# Substitutions in a minibinder against a DUF2892 protein

The target is a DUF2892 domain-containing protein from Halogeometricum.

Target sequence: MADPEETADRVASWAVRLLGLAVASGGAFYAEQSRLLGATAVLVGLAVFLFPRQARGVGEGLMNVG

Starting binder sequence: NPSELFASIVIGIALDFGAETAGLLKDAIESGVPLPPSAQEYIKRADEHIKRTERKAEEHPLSSELADDIIDDLIDFVKDFHKVIVDALA

A model of the two together, with the target as the first chain:
């Protein structure tokens, strides 16, 4: 029925979505100090929230480089 | 045109965020999850936010000015969702 690897992938994607929301929330409140940095964080955070699998791919690539 | 692409991306994010978060809260309510009163207020404001964003996108050319306006609304809307989460965890 459920593949353990597939279940782990879904959990990881939800963890990434929560991270995206945290980044977006931080950006929204930081916009009072710097609108440019705040707005950027909001957009990046929401993109991560909406597209968590794509965000994981970028993160995995960055970890391999570094 | 880079400004048009950027505006399109910003509009897409704003609409998708509004729809996704409102959908999550509606699903939770339908499943019997107790949520704070701010959740219902958020759902109503999410509908208004989506309609306002769609209207702006229909009435104005895709430009950095439109994107900037949508970003301002989006910042406030993210704060609104943050409040619902904080209230739910309280």
């Amino acid at each position: 029925m459920a593949d353990p690897e597939e279940t782990a992938d879904r959990v990881a994607s939800w963890a990434v979505r929560l991270l995206g929301l945290a980044v977006a929330s931080g950006g929204a409140f930081y916009a009072e100090q710097s609108r440019l940095l705040g707005a950027t964080a909001v957009l990046v955070g929401l993109a991560v929230f909406l597209f968590p699998r794509q965000a994981r791919g970028v993160g995995e690539g960055l970890m391999n480089v570094g | 045109n880079p400004s048009e692409l950027f505006a399109s991306i910003v509009i897409g994010i704003a609409l998708d965020f509004g729809a996704e978060t409102a959908g999550l809260l509606k699903d939770a309510i339908e499943s019997g999850v107790p949520l704070p009163p701010s959740a219902q207020e958020y759902i109503k404001r999410a509908d208004e936010h989506i309609k306002r964003t769609e209207r702006k996108a229909e009435e104005h050319p895709l430009s950095s000015e439109l994107a900037d306006d949508i970003i301002d609304d989006l910042i406030d809307f993210v704060k609104d969702f943050h409040k619902v989460i904080v209230d739910a965890l309280a």

All structures and binding effects are computed, not measured, and may be mistaken.

## The binder helices facing the target

Round 1 changes binder Ile13 to Phe and Leu24 to Lys in helix 1, and His82 to Asp in helix 3. The original residues touch target Leu46, Trp14 and Phe29, respectively. Together, the substitutions yield a binder predicted to be looser than the starting design, which is retained. Phe13 lies against target Leu43 and Ala47, Lys24 finds no lasting partner, and Asp82 hydrogen-bonds to target Ser25. Binder Val78 also loses target Leu46. The lost nonpolar packing probably outweighs the new contacts.

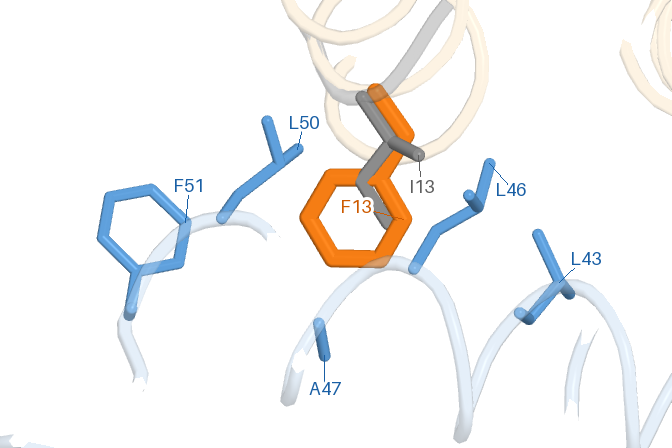
Ile13 to Phe near target Leu43, Leu46 and Ala47, with the old side chain gray, the new one orange and target residues blue. Each close-up shows one of several predicted models, with close polar atoms joined by dashes; the text counts only contacts that most of the models share.

Round 2 changes Lys44 to Asp in binder helix 2, where the lysine has no stable target contact. Predicted binding is on par with that of the starting design, and Lys44 stays. The aspartate also makes no lasting contact, which may explain why the charge reversal is tolerated.

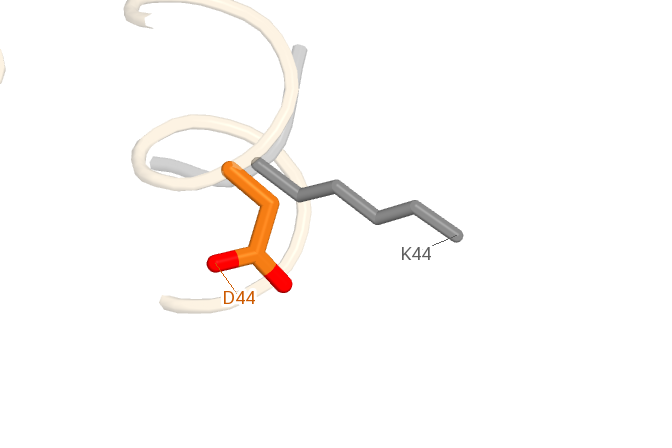
Lys44 to Asp, with no target residue close enough to show.

Round 3 changes Glu20 to Arg in helix 1 and Phe81 to Pro in helix 3. Glu20 forms a salt bridge with target Arg17 and rests against target Phe49, while Phe81 touches target Leu21. The predicted consequence is greatly weakened binding, and both are discarded. The variant cannot be placed reliably on the target. Repulsion between the arginines and distortion of helix 3 by proline are both plausible causes.

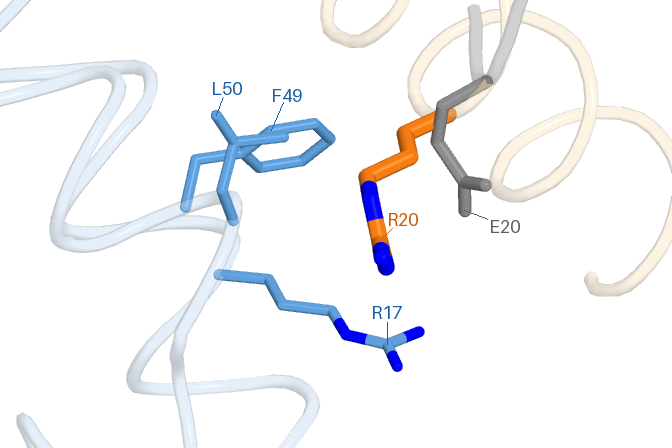
Glu20 to Arg beside target Arg17, Phe49 and Leu50.

Round 4 changes Leu74 to His and Lys79 to Met in helix 3. Leu74 sits against target Val42 and Leu46, while Lys79 lies across target Ala28 and Phe29 and forms a salt bridge with Glu32. The pair yields a far looser binder in the prediction and is dropped. No dependable bound arrangement emerges. Histidine brings polar atoms to a hydrophobic patch and methionine cannot keep the salt bridge, so either could be responsible.

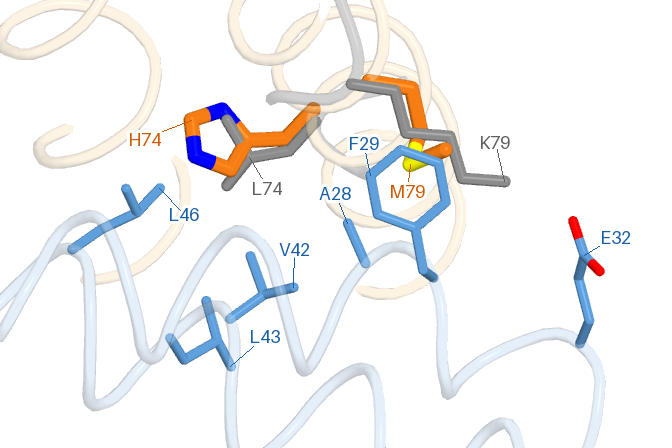
Leu74 to His and Lys79 to Met, overlaid on the earlier design's pose, near target Phe29, Glu32, Val42 and Leu46.

Round 5 changes Glu20 to Pro, replacing the binder residue that meets target Arg17 and Phe49. Computed binding is worse than that of the starting design, so Glu20 stays. Proline keeps neither contact, and its lack of a backbone amide hydrogen may also unsettle helix 1.

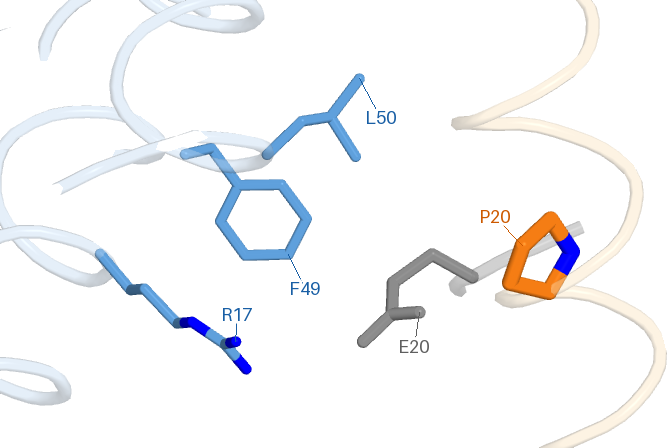
Glu20 to Pro near target Arg17, Phe49 and Leu50.

Round 6 changes Ile75 to Leu and Val78 to Leu in helix 3. Ile75 touches target Ala28 and Ala31, and Val78 touches target Ala24, Ala28 and Leu46. The modelled consequence is much weaker binding, and neither is kept. The binder's position becomes uncertain. The target's small alanines probably let the helices approach so closely that altered branching or an extra carbon is hard to accommodate.

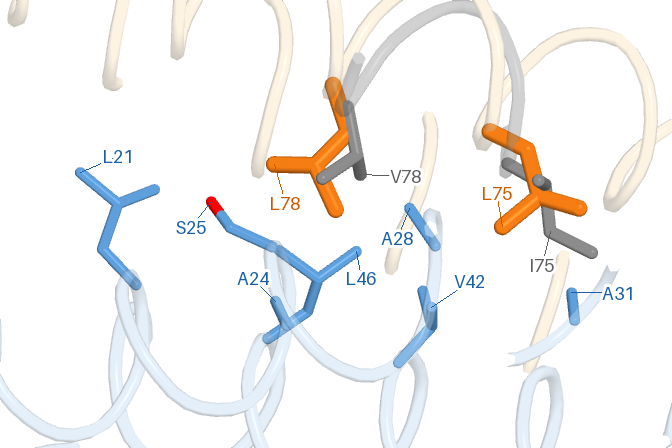
Ile75 to Leu and Val78 to Leu opposite target Ala24, Ala28, Ala31 and Leu46.

## The patch at target Arg17 and positions outside the interface

Round 7 changes Gly18 to Ala and Glu20 to Phe in helix 1. Gly18 has no persistent target contact, whereas Glu20 pairs with target Arg17 and touches Phe49. The substitutions yield a binder predicted to be tighter, which becomes the best design so far. Phe20 gives up the salt bridge but lies against target Arg17, Phe49 and Leu50, and Ala18 stays out of contact. The ring may bury more nonpolar surface, while alanine may steady the helix. Their contributions cannot be separated here.

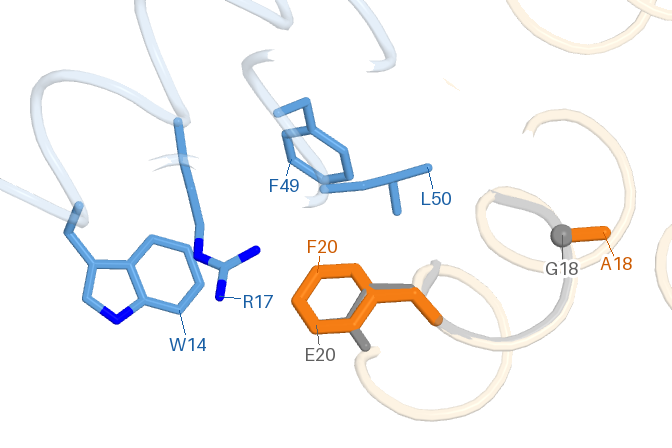
Gly18 to Ala and Glu20 to Phe, with target Trp14, Arg17, Phe49 and Leu50.

Round 8 changes Pro2 to Ser, Leu5 to Glu and Ala22 to Lys, all at helix 1 positions without stable target contacts. Predicted binding is better than that of the best design so far, and all three are carried forward. The new residues do not engage the target either, so contacts do not explain the gain. A more polar exterior or a steadier helix might contribute.

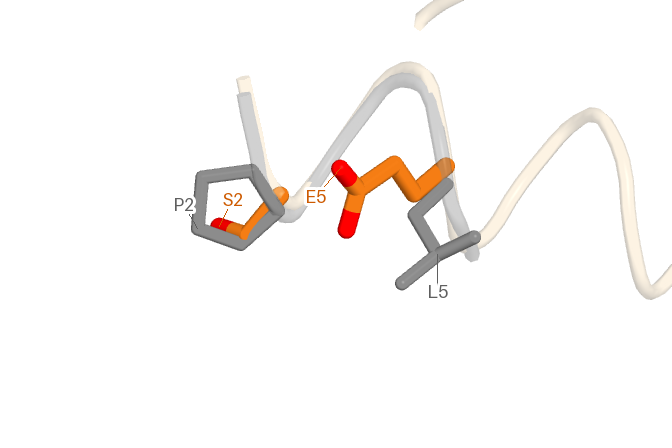
Pro2 to Ser and Leu5 to Glu, with no target residue near enough to draw.

Round 9 changes Glu65 to Asp, at a helix 3 position that does not engage the target. The expected consequence is preserved binding, and Glu65 remains. Aspartate keeps the charge and likewise has no target partner, so the interface probably changes little.

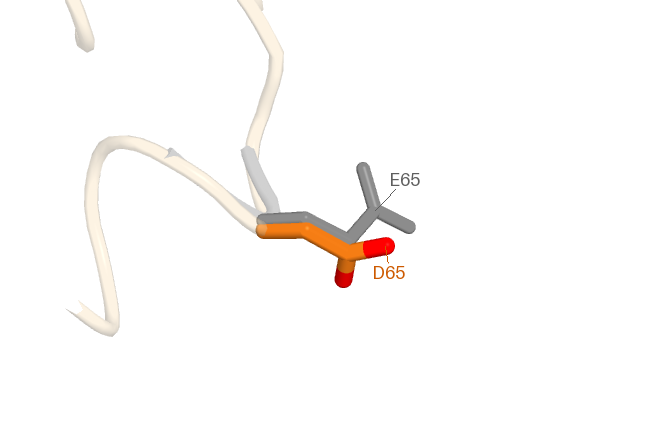
Glu65 to Asp, with no target residue in range.

## The target's alanine-rich face and hydrophobic patches

Round 10 changes binder Ile75 to Tyr, where isoleucine rests on target Ala28 and Ala31. The substitution yields a binder modelled as far looser and is rejected. Tyrosine keeps both contacts, reaches target Ala39 and Val42, and hydrogen-bonds to the Ala39 backbone. Binder Ile71 also gains target Ala39, but binder Lys79 loses its salt bridge with target Glu32. The bulky ring may shift helix 3 at a cost that the added contacts do not repay.

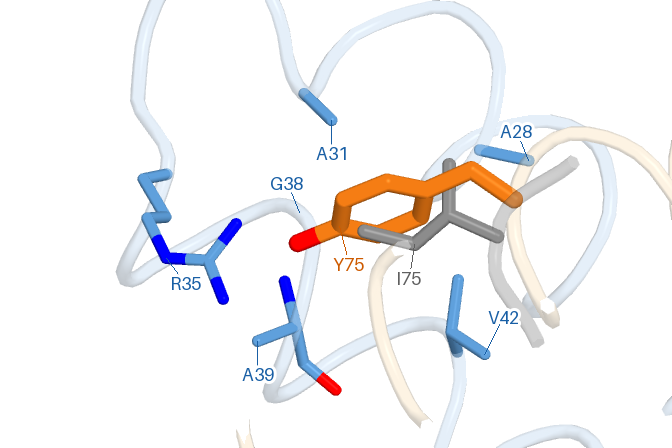
Ile75 to Tyr among target Ala28, Ala31, Ala39 and Val42.

Round 11 changes Phe20 to Asn, removing the binder ring that covers target Arg17, Phe49 and Leu50. Predicted binding is worse than that of the best design so far, and Phe20 stays. Asparagine hydrogen-bonds to Arg17 and still touches the other two. It probably falls short because it offers neither a broad nonpolar surface nor a charge complementary to the arginine.

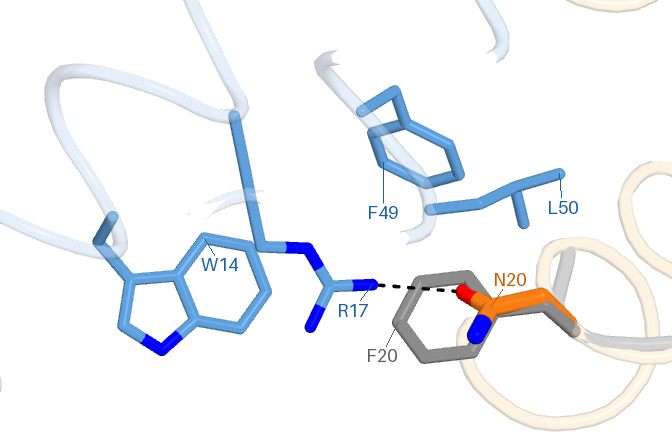
Phe20 to Asn beside target Arg17, Phe49 and Leu50.

Round 12 changes binder Phe81 to Tyr, at the contact with target Leu21. The computed consequence is essentially unchanged binding, and Phe81 is retained. Tyrosine meets the same leucine, suggesting that the ring supplies the packing and the hydroxyl is simply tolerated.

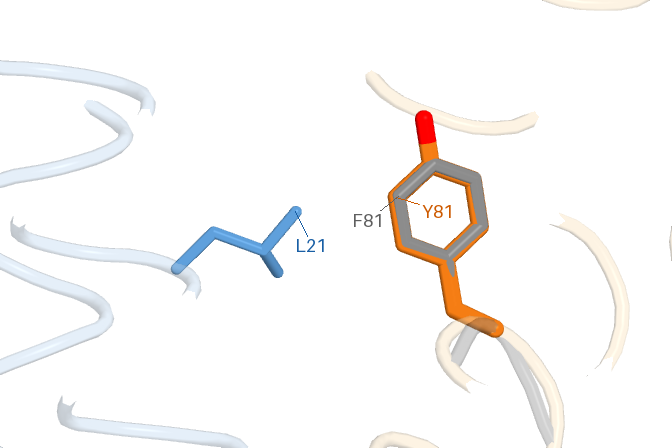
Phe81 to Tyr next to target Leu21.

Round 13 changes Phe20 to Asp and His49 to Phe. Phe20 contacts target Arg17, Phe49 and Leu50, while binder His49, in helix 2, has no target partner. The pair yields a binder predicted to be about equivalent to the best design so far and is not adopted. Asp20 forms a salt bridge with target Arg17 and touches target Phe49, while the new phenylalanine makes no lasting contact. Charge pairing may compensate for the lost ring, although an indirect contribution from helix 2 is possible.

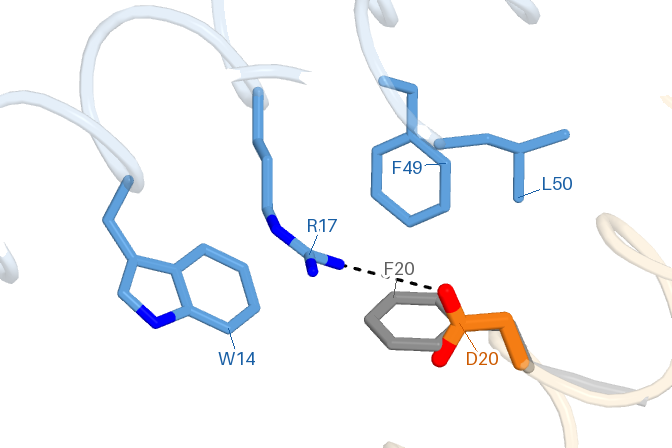
Phe20 to Asp near target Arg17, Phe49 and Leu50.

Round 14 changes Val10 to Phe in helix 1, where valine touches target Leu43. Modelled binding is worse than that of the best design so far, so Val10 stays. Phe10 still meets Leu43 and binder Ile71 gains target Ala39, but binder Phe6 loses its own contact with Leu43. The larger side chain appears to displace its neighbor one helical turn away.

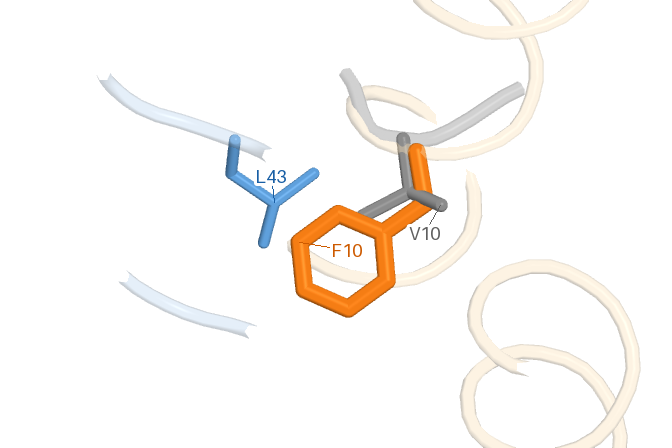
Val10 to Phe against target Leu43.

## The salt bridges and adjacent packing

Round 15 changes Phe17 to Trp in helix 1 and Asp68 to Tyr in helix 3. Phe17 lies on target Leu46 and Phe49, and Asp68 holds target Arg35 through a salt bridge and a backbone hydrogen bond. The predicted consequence is greatly weakened binding, and both are dropped. Trp17 keeps the old contacts and adds target Leu21, but binder Thr21 loses target Phe49, and Tyr68 only grazes Arg35. The lost charge pair, crowding by tryptophan, or both could account for the decline.

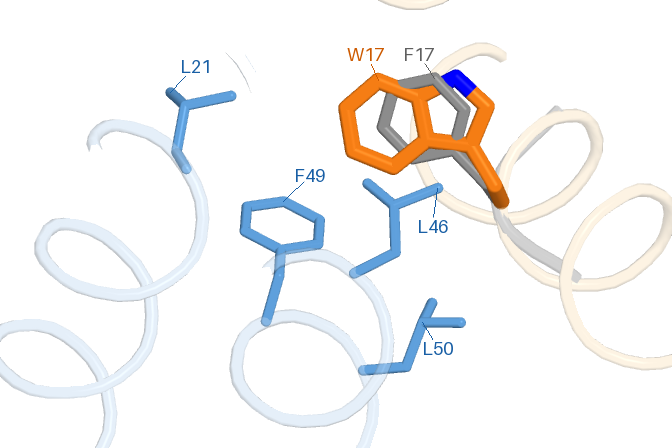
Phe17 to Trp among target Leu21, Leu46, Phe49 and Leu50.

Round 16 changes Val78 to Ile and Lys79 to Trp. Val78 fits against target Ala24, Ala28 and Leu46, while Lys79 touches target Ala28 and Phe29 and pairs with Glu32. The substitutions yield a binder expected to be far looser and are discarded. No reliable complex is obtained. As in rounds 6 and 4, respectively, extra bulk at position 78 and loss of the charge at position 79 are plausible causes, but neither is tested alone.

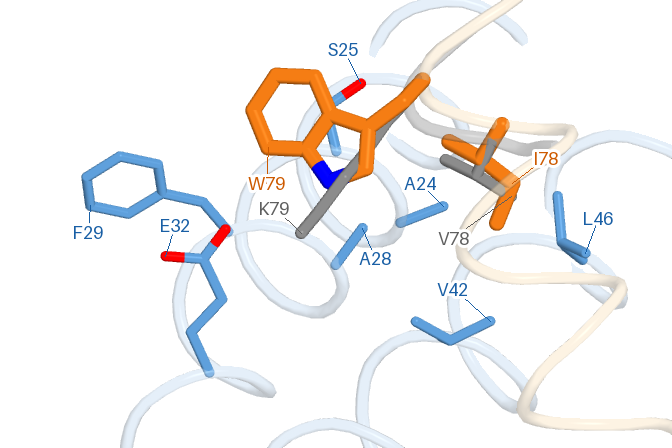
Val78 to Ile and Lys79 to Trp near target Ala24, Ala28, Phe29, Glu32 and Leu46.

Round 17 changes Phe20 to Glu, Leu74 to Ile and Lys79 to Asn. Phe20 meets target Arg17, Phe49 and Leu50; Leu74 meets target Val42 and Leu46; and Lys79 meets target Ala28, Phe29 and Glu32. Predicted binding is far worse than that of the best design so far, and none is kept. Glu20 retains its neighbors and forms a salt bridge with Arg17. However, Ile74 only brushes target Val42, Leu43 and Leu46, and Asn79 scarcely reaches Ala28. Binder Ile75 and His82 also lose target Ala31 and Phe29, respectively, which suggests that the damage lies along helix 3.

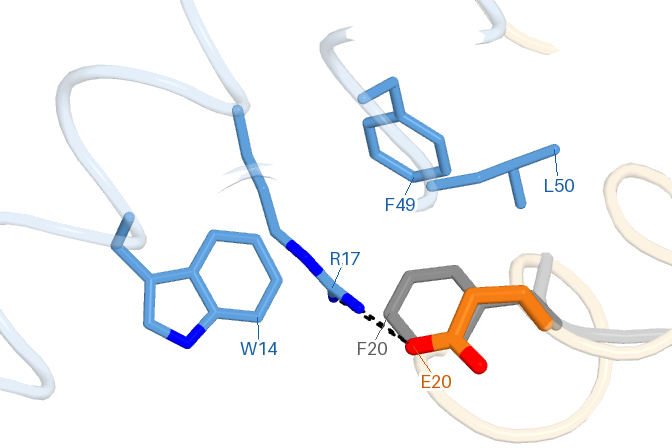
Phe20 to Glu beside target Arg17, Phe49 and Leu50.

Round 18 changes Phe20 to Val, Asp68 to Ala and His82 to Ala. Phe20 covers target Arg17, Phe49 and Leu50, Asp68 pairs with target Arg35, and His82 at this stage touches target Ser25 and Phe29. The computed consequence is much weaker binding, and the set is rejected. Val20 loses Arg17, Ala68 keeps only the backbone hydrogen bond to Arg35, and Ala82 makes just a glancing contact with Ser25. Binder Leu24 also loses target Trp14. The shorter side chains probably remove support at several sites at once.

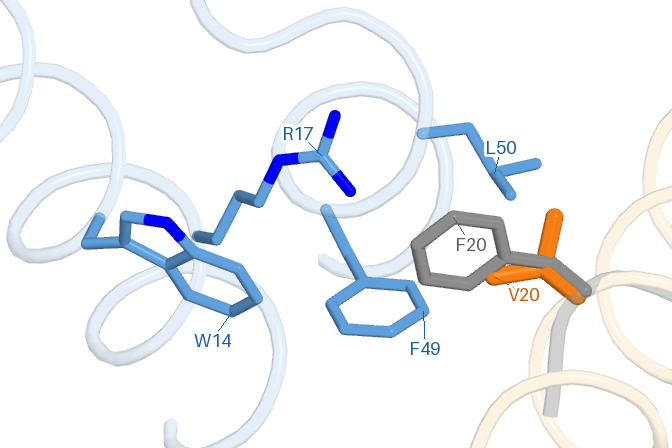
Phe20 to Val near target Trp14, Arg17, Phe49 and Leu50.

Round 19 changes Phe77 to Leu in helix 3, where phenylalanine has no stable target contact. The substitution yields a binder predicted to be tighter and is kept. Leucine does not engage the target either, and binder Ile75 loses target Ala31, so the contacts do not explain the gain. Altered packing within the binder is one possibility.

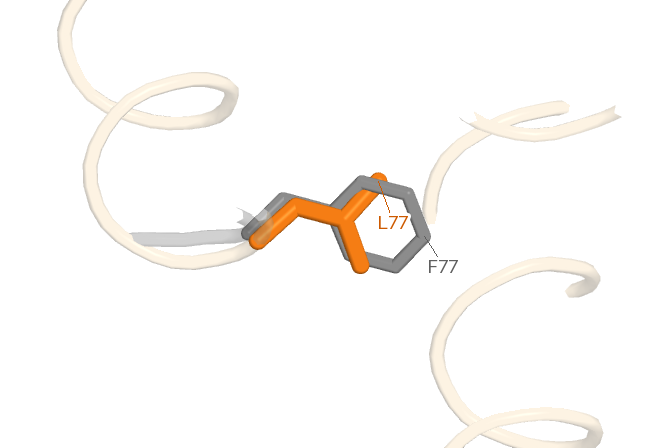
Phe77 to Leu, with no target residue close enough to appear.

## The interface as a whole

The best design overall comes from round 19 and is predicted to bind far better than the starting design, with a confidently modelled interface. It carries Pro2 to Ser, Leu5 to Glu, Gly18 to Ala, Glu20 to Phe, Ala22 to Lys and Phe77 to Leu. Of these residues, only Phe20 steadily contacts the target.

Final binder sequence: NSSEEFASIVIGIALDFAAFTKGLLKDAIESGVPLPPSAQEYIKRADEHIKRTERKAEEHPLSSELADDIIDDLIDLVKDFHKVIVDALA

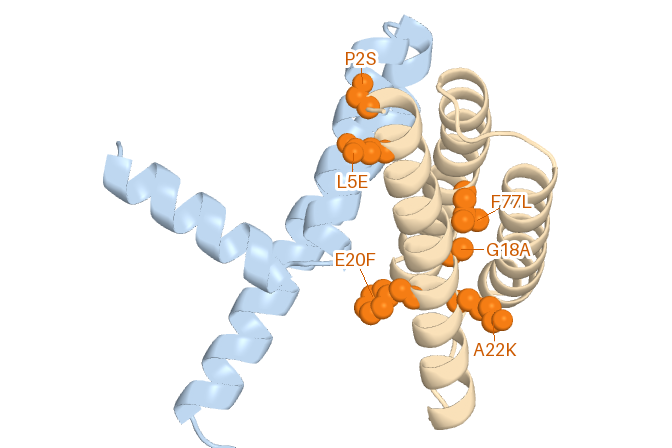
The final complex, with the target pale blue, the binder pale orange and side chains that differ from the start as orange spheres.

The predictions favor a largely hydrophobic face on binder helix 1: Phe6 and a compact Val10 on target Leu43, Ile13 and Phe17 on target Leu46, and Leu24 on target Trp14. At binder position 20 they favor phenylalanine, which in the final design touches target Trp14, Arg17, Phe49 and Leu50. Aspartate paired with Arg17 may be an alternative, whereas asparagine and proline are disfavored.

On helix 3, they favor closely fitted aliphatic residues: Leu74 against target Val42 and Leu46, and Ile75 and Val78 against the alanine-rich face around target Ala28. Around these, the favored design keeps Asp68 and Asp72 paired with target Arg35, Lys79 paired with target Glu32, and His82 on target Phe29. Either phenylalanine or tyrosine at binder position 81 suits target Leu21.

The predictions disfavor large aromatic rings at binder positions 10 and 75. Variants that reshape positions 74 or 78, or remove the charges at 68 or 79, also fare badly, although those substitutions occur only in combinations. Overall, the predictions favor preserving the contact face of helix 3 while exploring positions outside the interface, where substitutions can improve computed binding without touching the target.